# Binding an acidic surface on a Cetobacterium head decoration protein

How does a binder grip a surface crowded with carboxylates? This site on the head decoration protein from Cetobacterium presents aspartates and glutamates among short strands and loops. Burying them costs hydration, which a binder must repay with hydrogen bonds, salt bridges and close packing.

Target sequence: MGKVEKIGGRNLKIDTSFPFIKESYILKQGDYEQGTILQLEEVTGKLEKLSGDGSPHSILSEDYSNETAEIKAVVYLTGCFNNGDLVYPEGKSLADFKEKLREKTIFVR

The starting binder is a 122-residue nanobody: QVQLQESGGGLVQAGGSLRLSCAAAGRTFGISPVGWFRQAPGKEREFVGTMFLRSGRTYYADSVKGRFIISRDNAKNTVYLQMNSLKPEDTAVYYCAAREIRSEKADIYDYWGQGTQVTVSS

The two are predicted to dock like this:
């Protein structure tokens, strides 16, 4: 499927030759930018921002703001993304996570 | 490393309007979102609304939705809170706050202004 998908008022530049699989997860309370790399808290099954030593799980599909409670959010489990559209932990970059992301079928260029 | 300064507070009659400004100084890239909070005497600070600076998307507390509008002027590094149809219950000190986009904590704002008083008389 060869199309550019616009989500959250910004385009994630997406290589449409590779499948994008969306799923809904509970996102912990807070404010999250589109393109944030998320990690799964194993005990609860809920999503939070990737920590500097964490394991990537998914890519947030759009901005979410929830200052009072957890919300259900749509994420990409798989896909091909432009590096410039992703949000990494402070002090980290693609080099720190590229192989972990590839193992999750999240490709970054 | 970011300094936030609110301005535009004051006394206004119920039904009136007021525009608050949140001017940012210092390093402003890598900052998003910018939020507005308020605190009335003896009450907890409450969320008013926020703007994601990369997309321009805004979110509002239910108590102000439809009455308050967040906007920005990127050339001046300033975010505005336009408050319309003001009610006495909107009386509070209003704070702007900002977050590092790469901060690991999604529920914590890293930078806060000193606050500006808004008083709505009946």

Numbering runs sequentially along each chain, without an antibody scheme. All structures and outcomes here are computed predictions, and none comes from an assay. Each variant is built on and compared with the current lead, the best design so far.

## The CDR2 face and its neighbours

With Y59R, predicted binding suffers greatly. Binder Tyr59, in CDR2, packs against target Ser65 and hydrogen-bonds to the backbone of target Asp63. With arginine, no reliable complex emerges, suggesting that a positive charge cannot replace the ring even on an acidic surface.

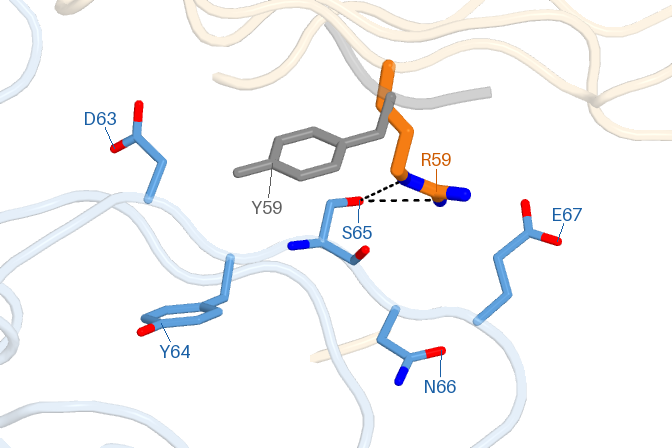
Y59R beside target residues 63 to 67, with the old side chain gray, the new one orange and the target blue. Each close-up shows one of several predicted models, with close polar atoms joined by dashes; some don't hold up in repeat predictions, and the text doesn't count them.

S32Y+F52Y+R54D sharply weakens predicted affinity. In the current lead, binder Ser32 in CDR1 hydrogen-bonds to target Glu33, with which binder Arg54 forms a salt bridge. Binder Phe52 lies across target residues 31 to 33 and 63 to 65. The variant's placement is uncertain. Aspartate may repel target Glu33, but the three effects cannot be separated.

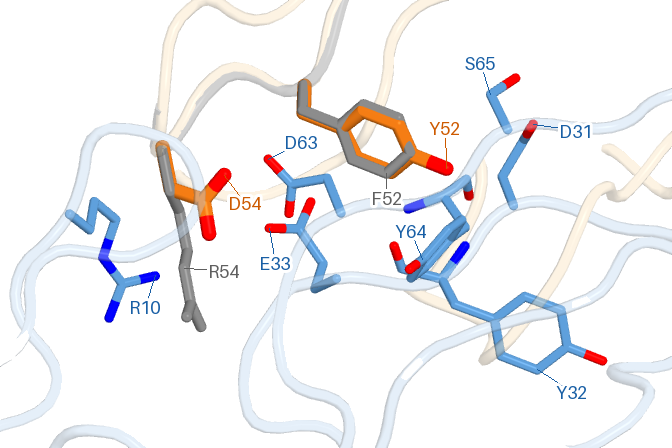
F52Y and R54D, laid onto the earlier pose, near target Arg10, Glu33 and Asp63.

With S103T in place, the binder is expected to bind far worse. Binder Ser103, in CDR3, hydrogen-bonds to target Lys49 through its backbone. Threonine could do likewise, yet yields no dependable pose. Its extra methyl group may crowd the site or distort the loop.

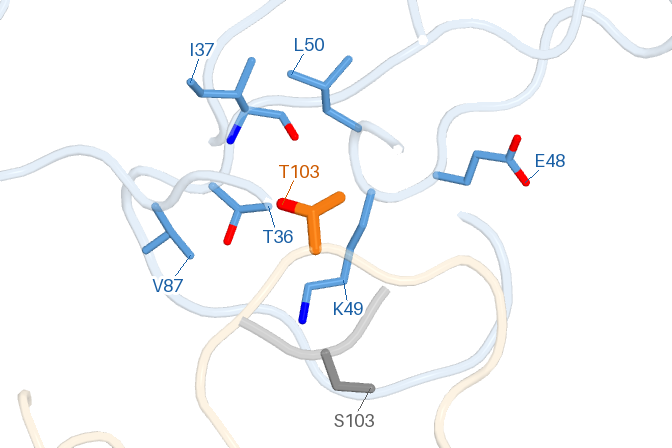
S103T, laid onto the earlier pose, near target Glu48, Lys49 and Leu50.

For Y59L, modelled binding falls steeply. Leucine is hydrophobic but lacks the flat face that binder Tyr59 offers target Ser65, and the complex cannot be placed with confidence.

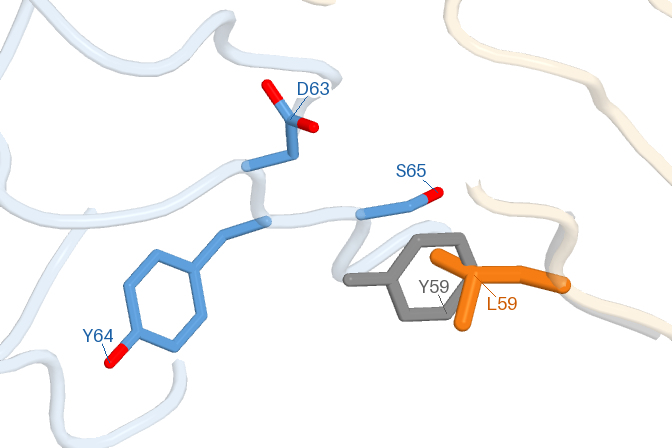
Y59L beside target Asp63, Tyr64 and Ser65.

Y59F improves predicted affinity and becomes the current lead. Binder residue 59 gives up its hydrogen bond but now packs along target Asp63, Tyr64 and Ser65, while binder Tyr109 gains packing against target Asp31. The aromatic ring, it seems, matters more than the hydroxyl.

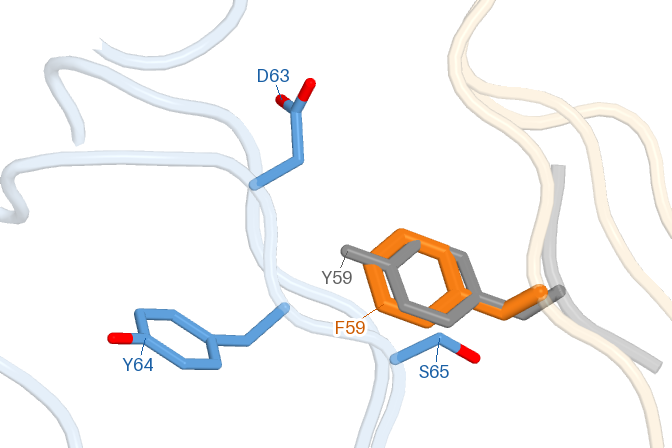
Y59F next to target Asp63, Tyr64 and Ser65.

Carrying F52L+F59L+Y109V, the binder is expected to bind much worse. Three binder rings disappear: Phe52 and Phe59, which cover target residues 63 to 65, and Tyr109, which hydrogen-bonds to target Asp31. No credible pose remains. Leucine at 59 has already fared badly alone, so we learn little about the other positions.

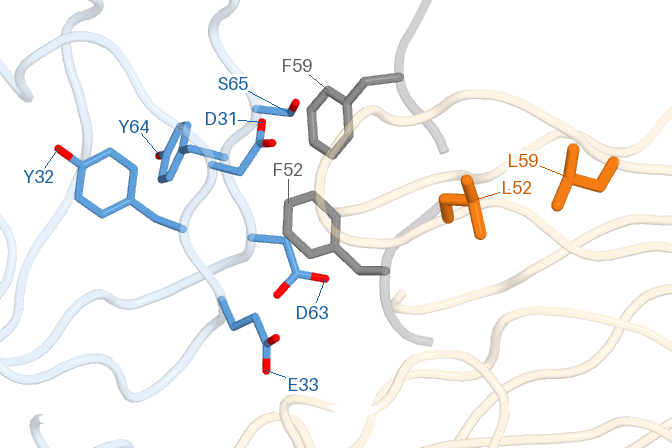
F52L and F59L against target residues 31 to 33 and 63 to 65.

## CDR2 along the target's 62 to 65 stretch

With S55N+R57K+K105R, predicted binding improves, and all three mutations are carried forward. Binder Asn55 keeps serine's hydrogen bond to target Asp63 and adds one to target Gln34. Binder Lys57 retains the salt bridge with target Glu62 but loses arginine's bond to the Asp63 backbone. Binder Arg105 grazes target Lys49, where lysine had no steady contact, and binder Tyr109 loses its packing on target Asp31. The amide's extra reach may help, but no mutation is tested alone.

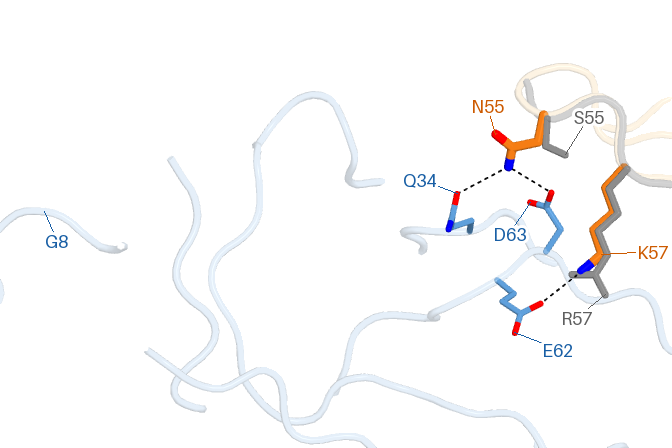
S55N and R57K near target Gln34, Glu62 and Asp63.

R54T lowers predicted affinity. Binder Arg54 both pairs with target Glu33 and reaches the backbone of target Gln34, whereas threonine manages only a hydrogen bond to Glu33. Binder Phe52 also loses contact with target Ser65, though binder Tyr109 regains its packing. Length and positive charge both appear useful here.

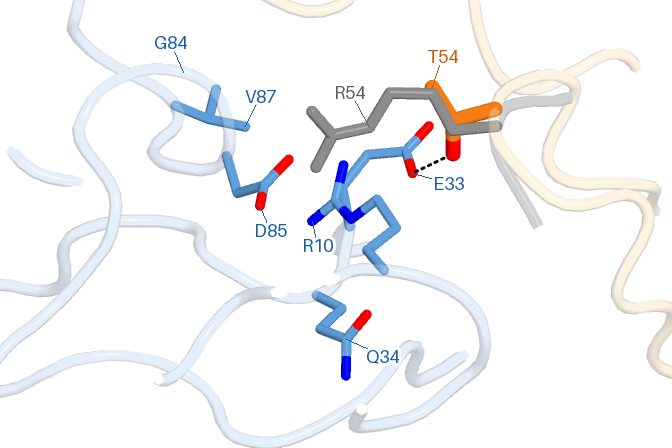
R54T near target Arg10, Glu33 and Gln34.

Once F59I is made, the binder should bind far worse, according to the prediction. The packing of binder Phe59 along target residues 63 to 65 gives way to an unresolved pose. As with leucine, a branched aliphatic chain seems a poor substitute for a flat ring.

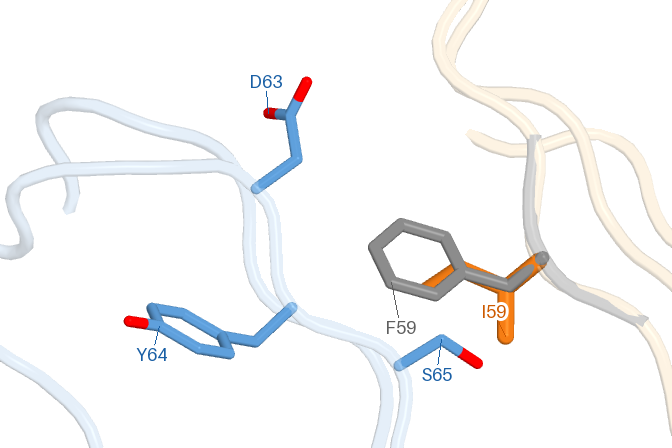
F59I, laid onto the earlier pose, beside target Asp63, Tyr64 and Ser65.

## Around target Asp31

For R99K, computed binding improves, giving a new lead. Binder Arg99, in CDR3, hydrogen-bonds to the backbone of target Asp31 but sits near the like charge of target Lys49. Lysine instead packs on Asp31 and forms a salt bridge with it, and the close approach to Lys49 is gone. Binder Lys57 also picks up the target's Asp63 backbone, and binder Tyr109 packs on Asp31 again. The charge is unchanged, so its placement probably explains the gain.

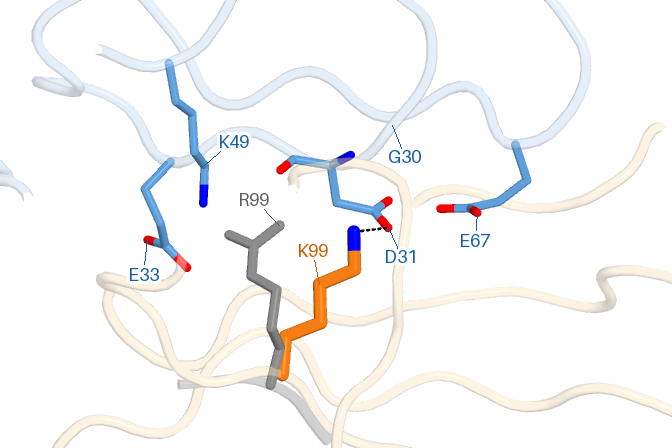
R99K near target Asp31, Lys49 and Glu67.

D107G greatly reduces predicted affinity. Binder Asp107 only brushes target Gln29 and Gly30, yet with glycine the prediction settles on no pose. The contacts do not explain this; aspartate may help hold CDR3 in shape.

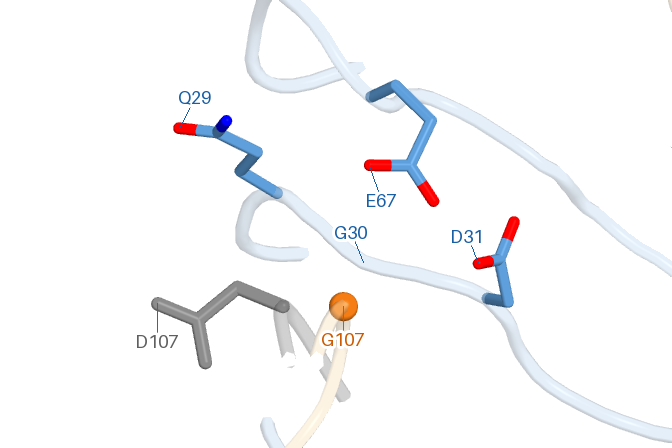
D107G near target Gln29, Gly30 and Asp31.

With T50S in place, the binder is expected to bind worse. Binder Thr50, in CDR2, makes only glancing contact with target Asp31 and Ser65, while serine gains a hydrogen bond to Ser65. The lost methyl group may support neighbouring side chains. An added hydrogen bond does not guarantee a better design.

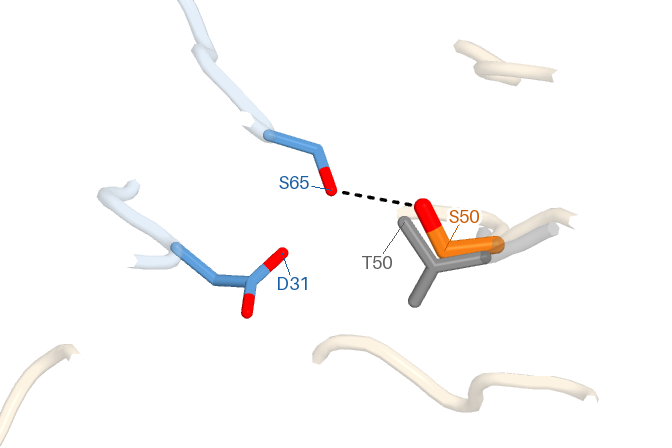
T50S near target Asp31 and Ser65.

For S32R+F52K+K99R, modelled binding suffers heavily. The mutations replace binder Ser32, bonded to target Glu33, the broadly packed binder Phe52, and binder Lys99, paired with target Asp31. No trustworthy pose results. Earlier leads tolerate Arg99, so suspicion falls mainly on the two new charges.

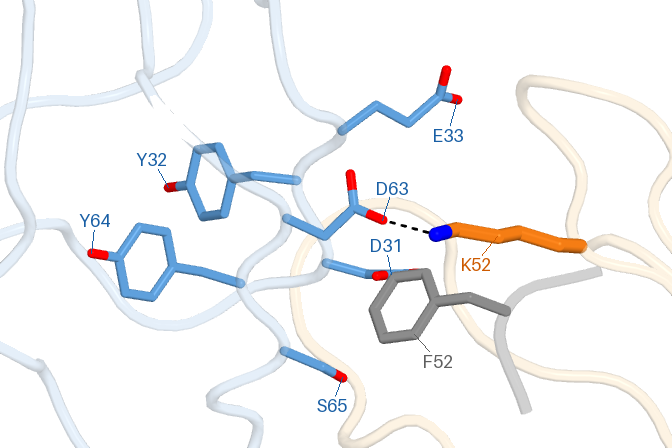
F52K against target residues 31 to 33 and 63 to 65.

N55K+K99R+Y109K markedly weakens predicted affinity. The current lead holds target Asp63 through binder Asn55, and target Asp31 through binder Lys99 and Tyr109. The variant has no well-defined position on the target. We cannot single out a mutation, but extra positive charge is evidently no general recipe for this site.

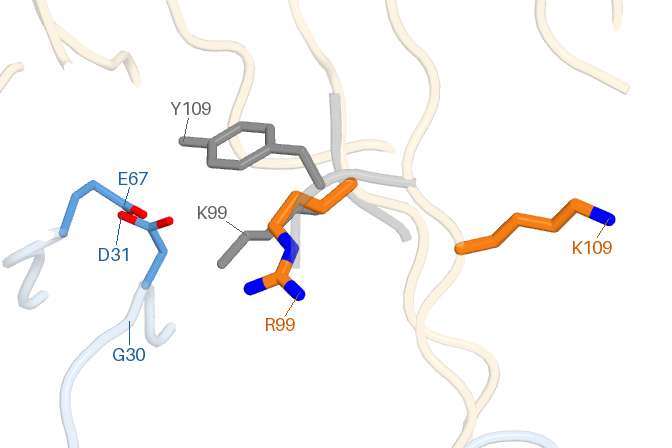
K99R and Y109K, laid onto the earlier pose, near target Gly30, Asp31 and Glu67.

## CDR3 and the ring at position 59

With F59Y+I101L+D107I, the binder is predicted to bind far worse, although its pose is still defined. Binder Tyr59 keeps the ring's packing and restores the bond to the target's Asp63 backbone. Binder Leu101, like isoleucine, packs on target Glu33 and Val87, and binder Ile107 now packs on target Gln29. Elsewhere, binder Lys99 gains a salt bridge with target Glu67, but binder Glu100 approaches the like-charged target Glu90 and binder Tyr109 loses its packing. These contacts do not clearly account for so large a drop. Reversing Y59F and removing binder Asp107 may both contribute.

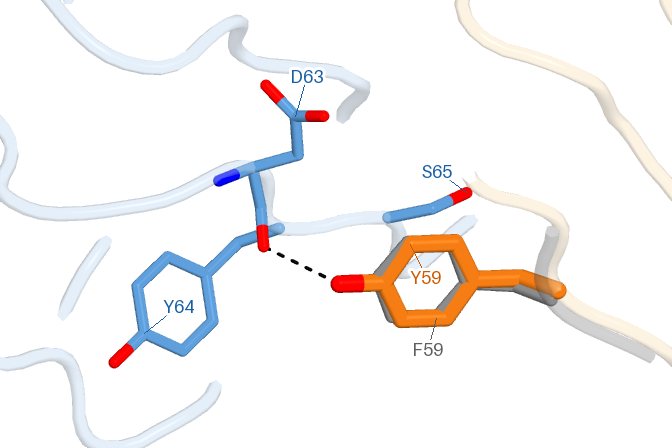
F59Y alongside target Asp63, Tyr64 and Ser65.

For S103Y, computed binding drops sharply. Binder Ser103 holds target Lys49 by a backbone hydrogen bond, and with tyrosine no convincing complex forms. Together with the threonine result, this suggests little room for anything larger than serine.

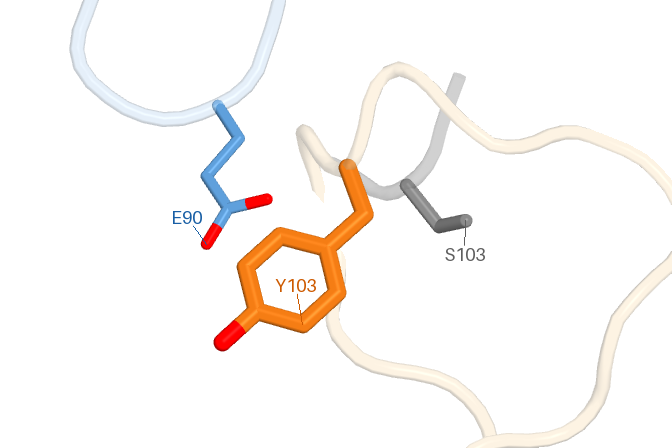
S103Y near target Glu90.

## The interface as a whole

The best design carries S55N+R57K+Y59F+R99K+K105R. It has a confidently modelled interface and is predicted to bind far better than the starting nanobody.

Final sequence: QVQLQESGGGLVQAGGSLRLSCAAAGRTFGISPVGWFRQAPGKEREFVGTMFLRNGKTFYADSVKGRFIISRDNAKNTVYLQMNSLKPEDTAVYYCAAKEIRSERADIYDYWGQGTQVTVSS

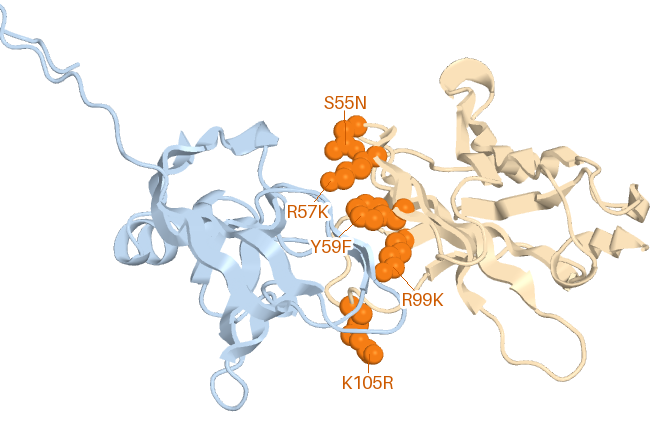
The final complex, with the target pale blue, the binder pale orange and the side chains that differ from the start as orange spheres.

The predictions favor aromatic packing surrounded by precisely placed polar groups. Binder position 59 needs a flat ring, preferably phenylalanine, over target residues 63 to 65. Binder Phe52 and Tyr109 also carry the interface, though neither is varied alone. Among charges, the predictions favor binder Lys99 against target Asp31 and binder Arg54 against target Glu33. Binder Asn55 and Lys57, adopted together with Arg105, serve target Asp63 and Glu62. Binder residues 101 to 106 add packing and backbone hydrogen bonds around target Lys49 and Glu90.

The predictions also favor keeping binder Thr50 and Asp107, despite their slight contacts. They argue against aliphatic or charged replacements at binder position 59, anything bulkier than serine at 103, and positive charges added at the expense of aromatic rings.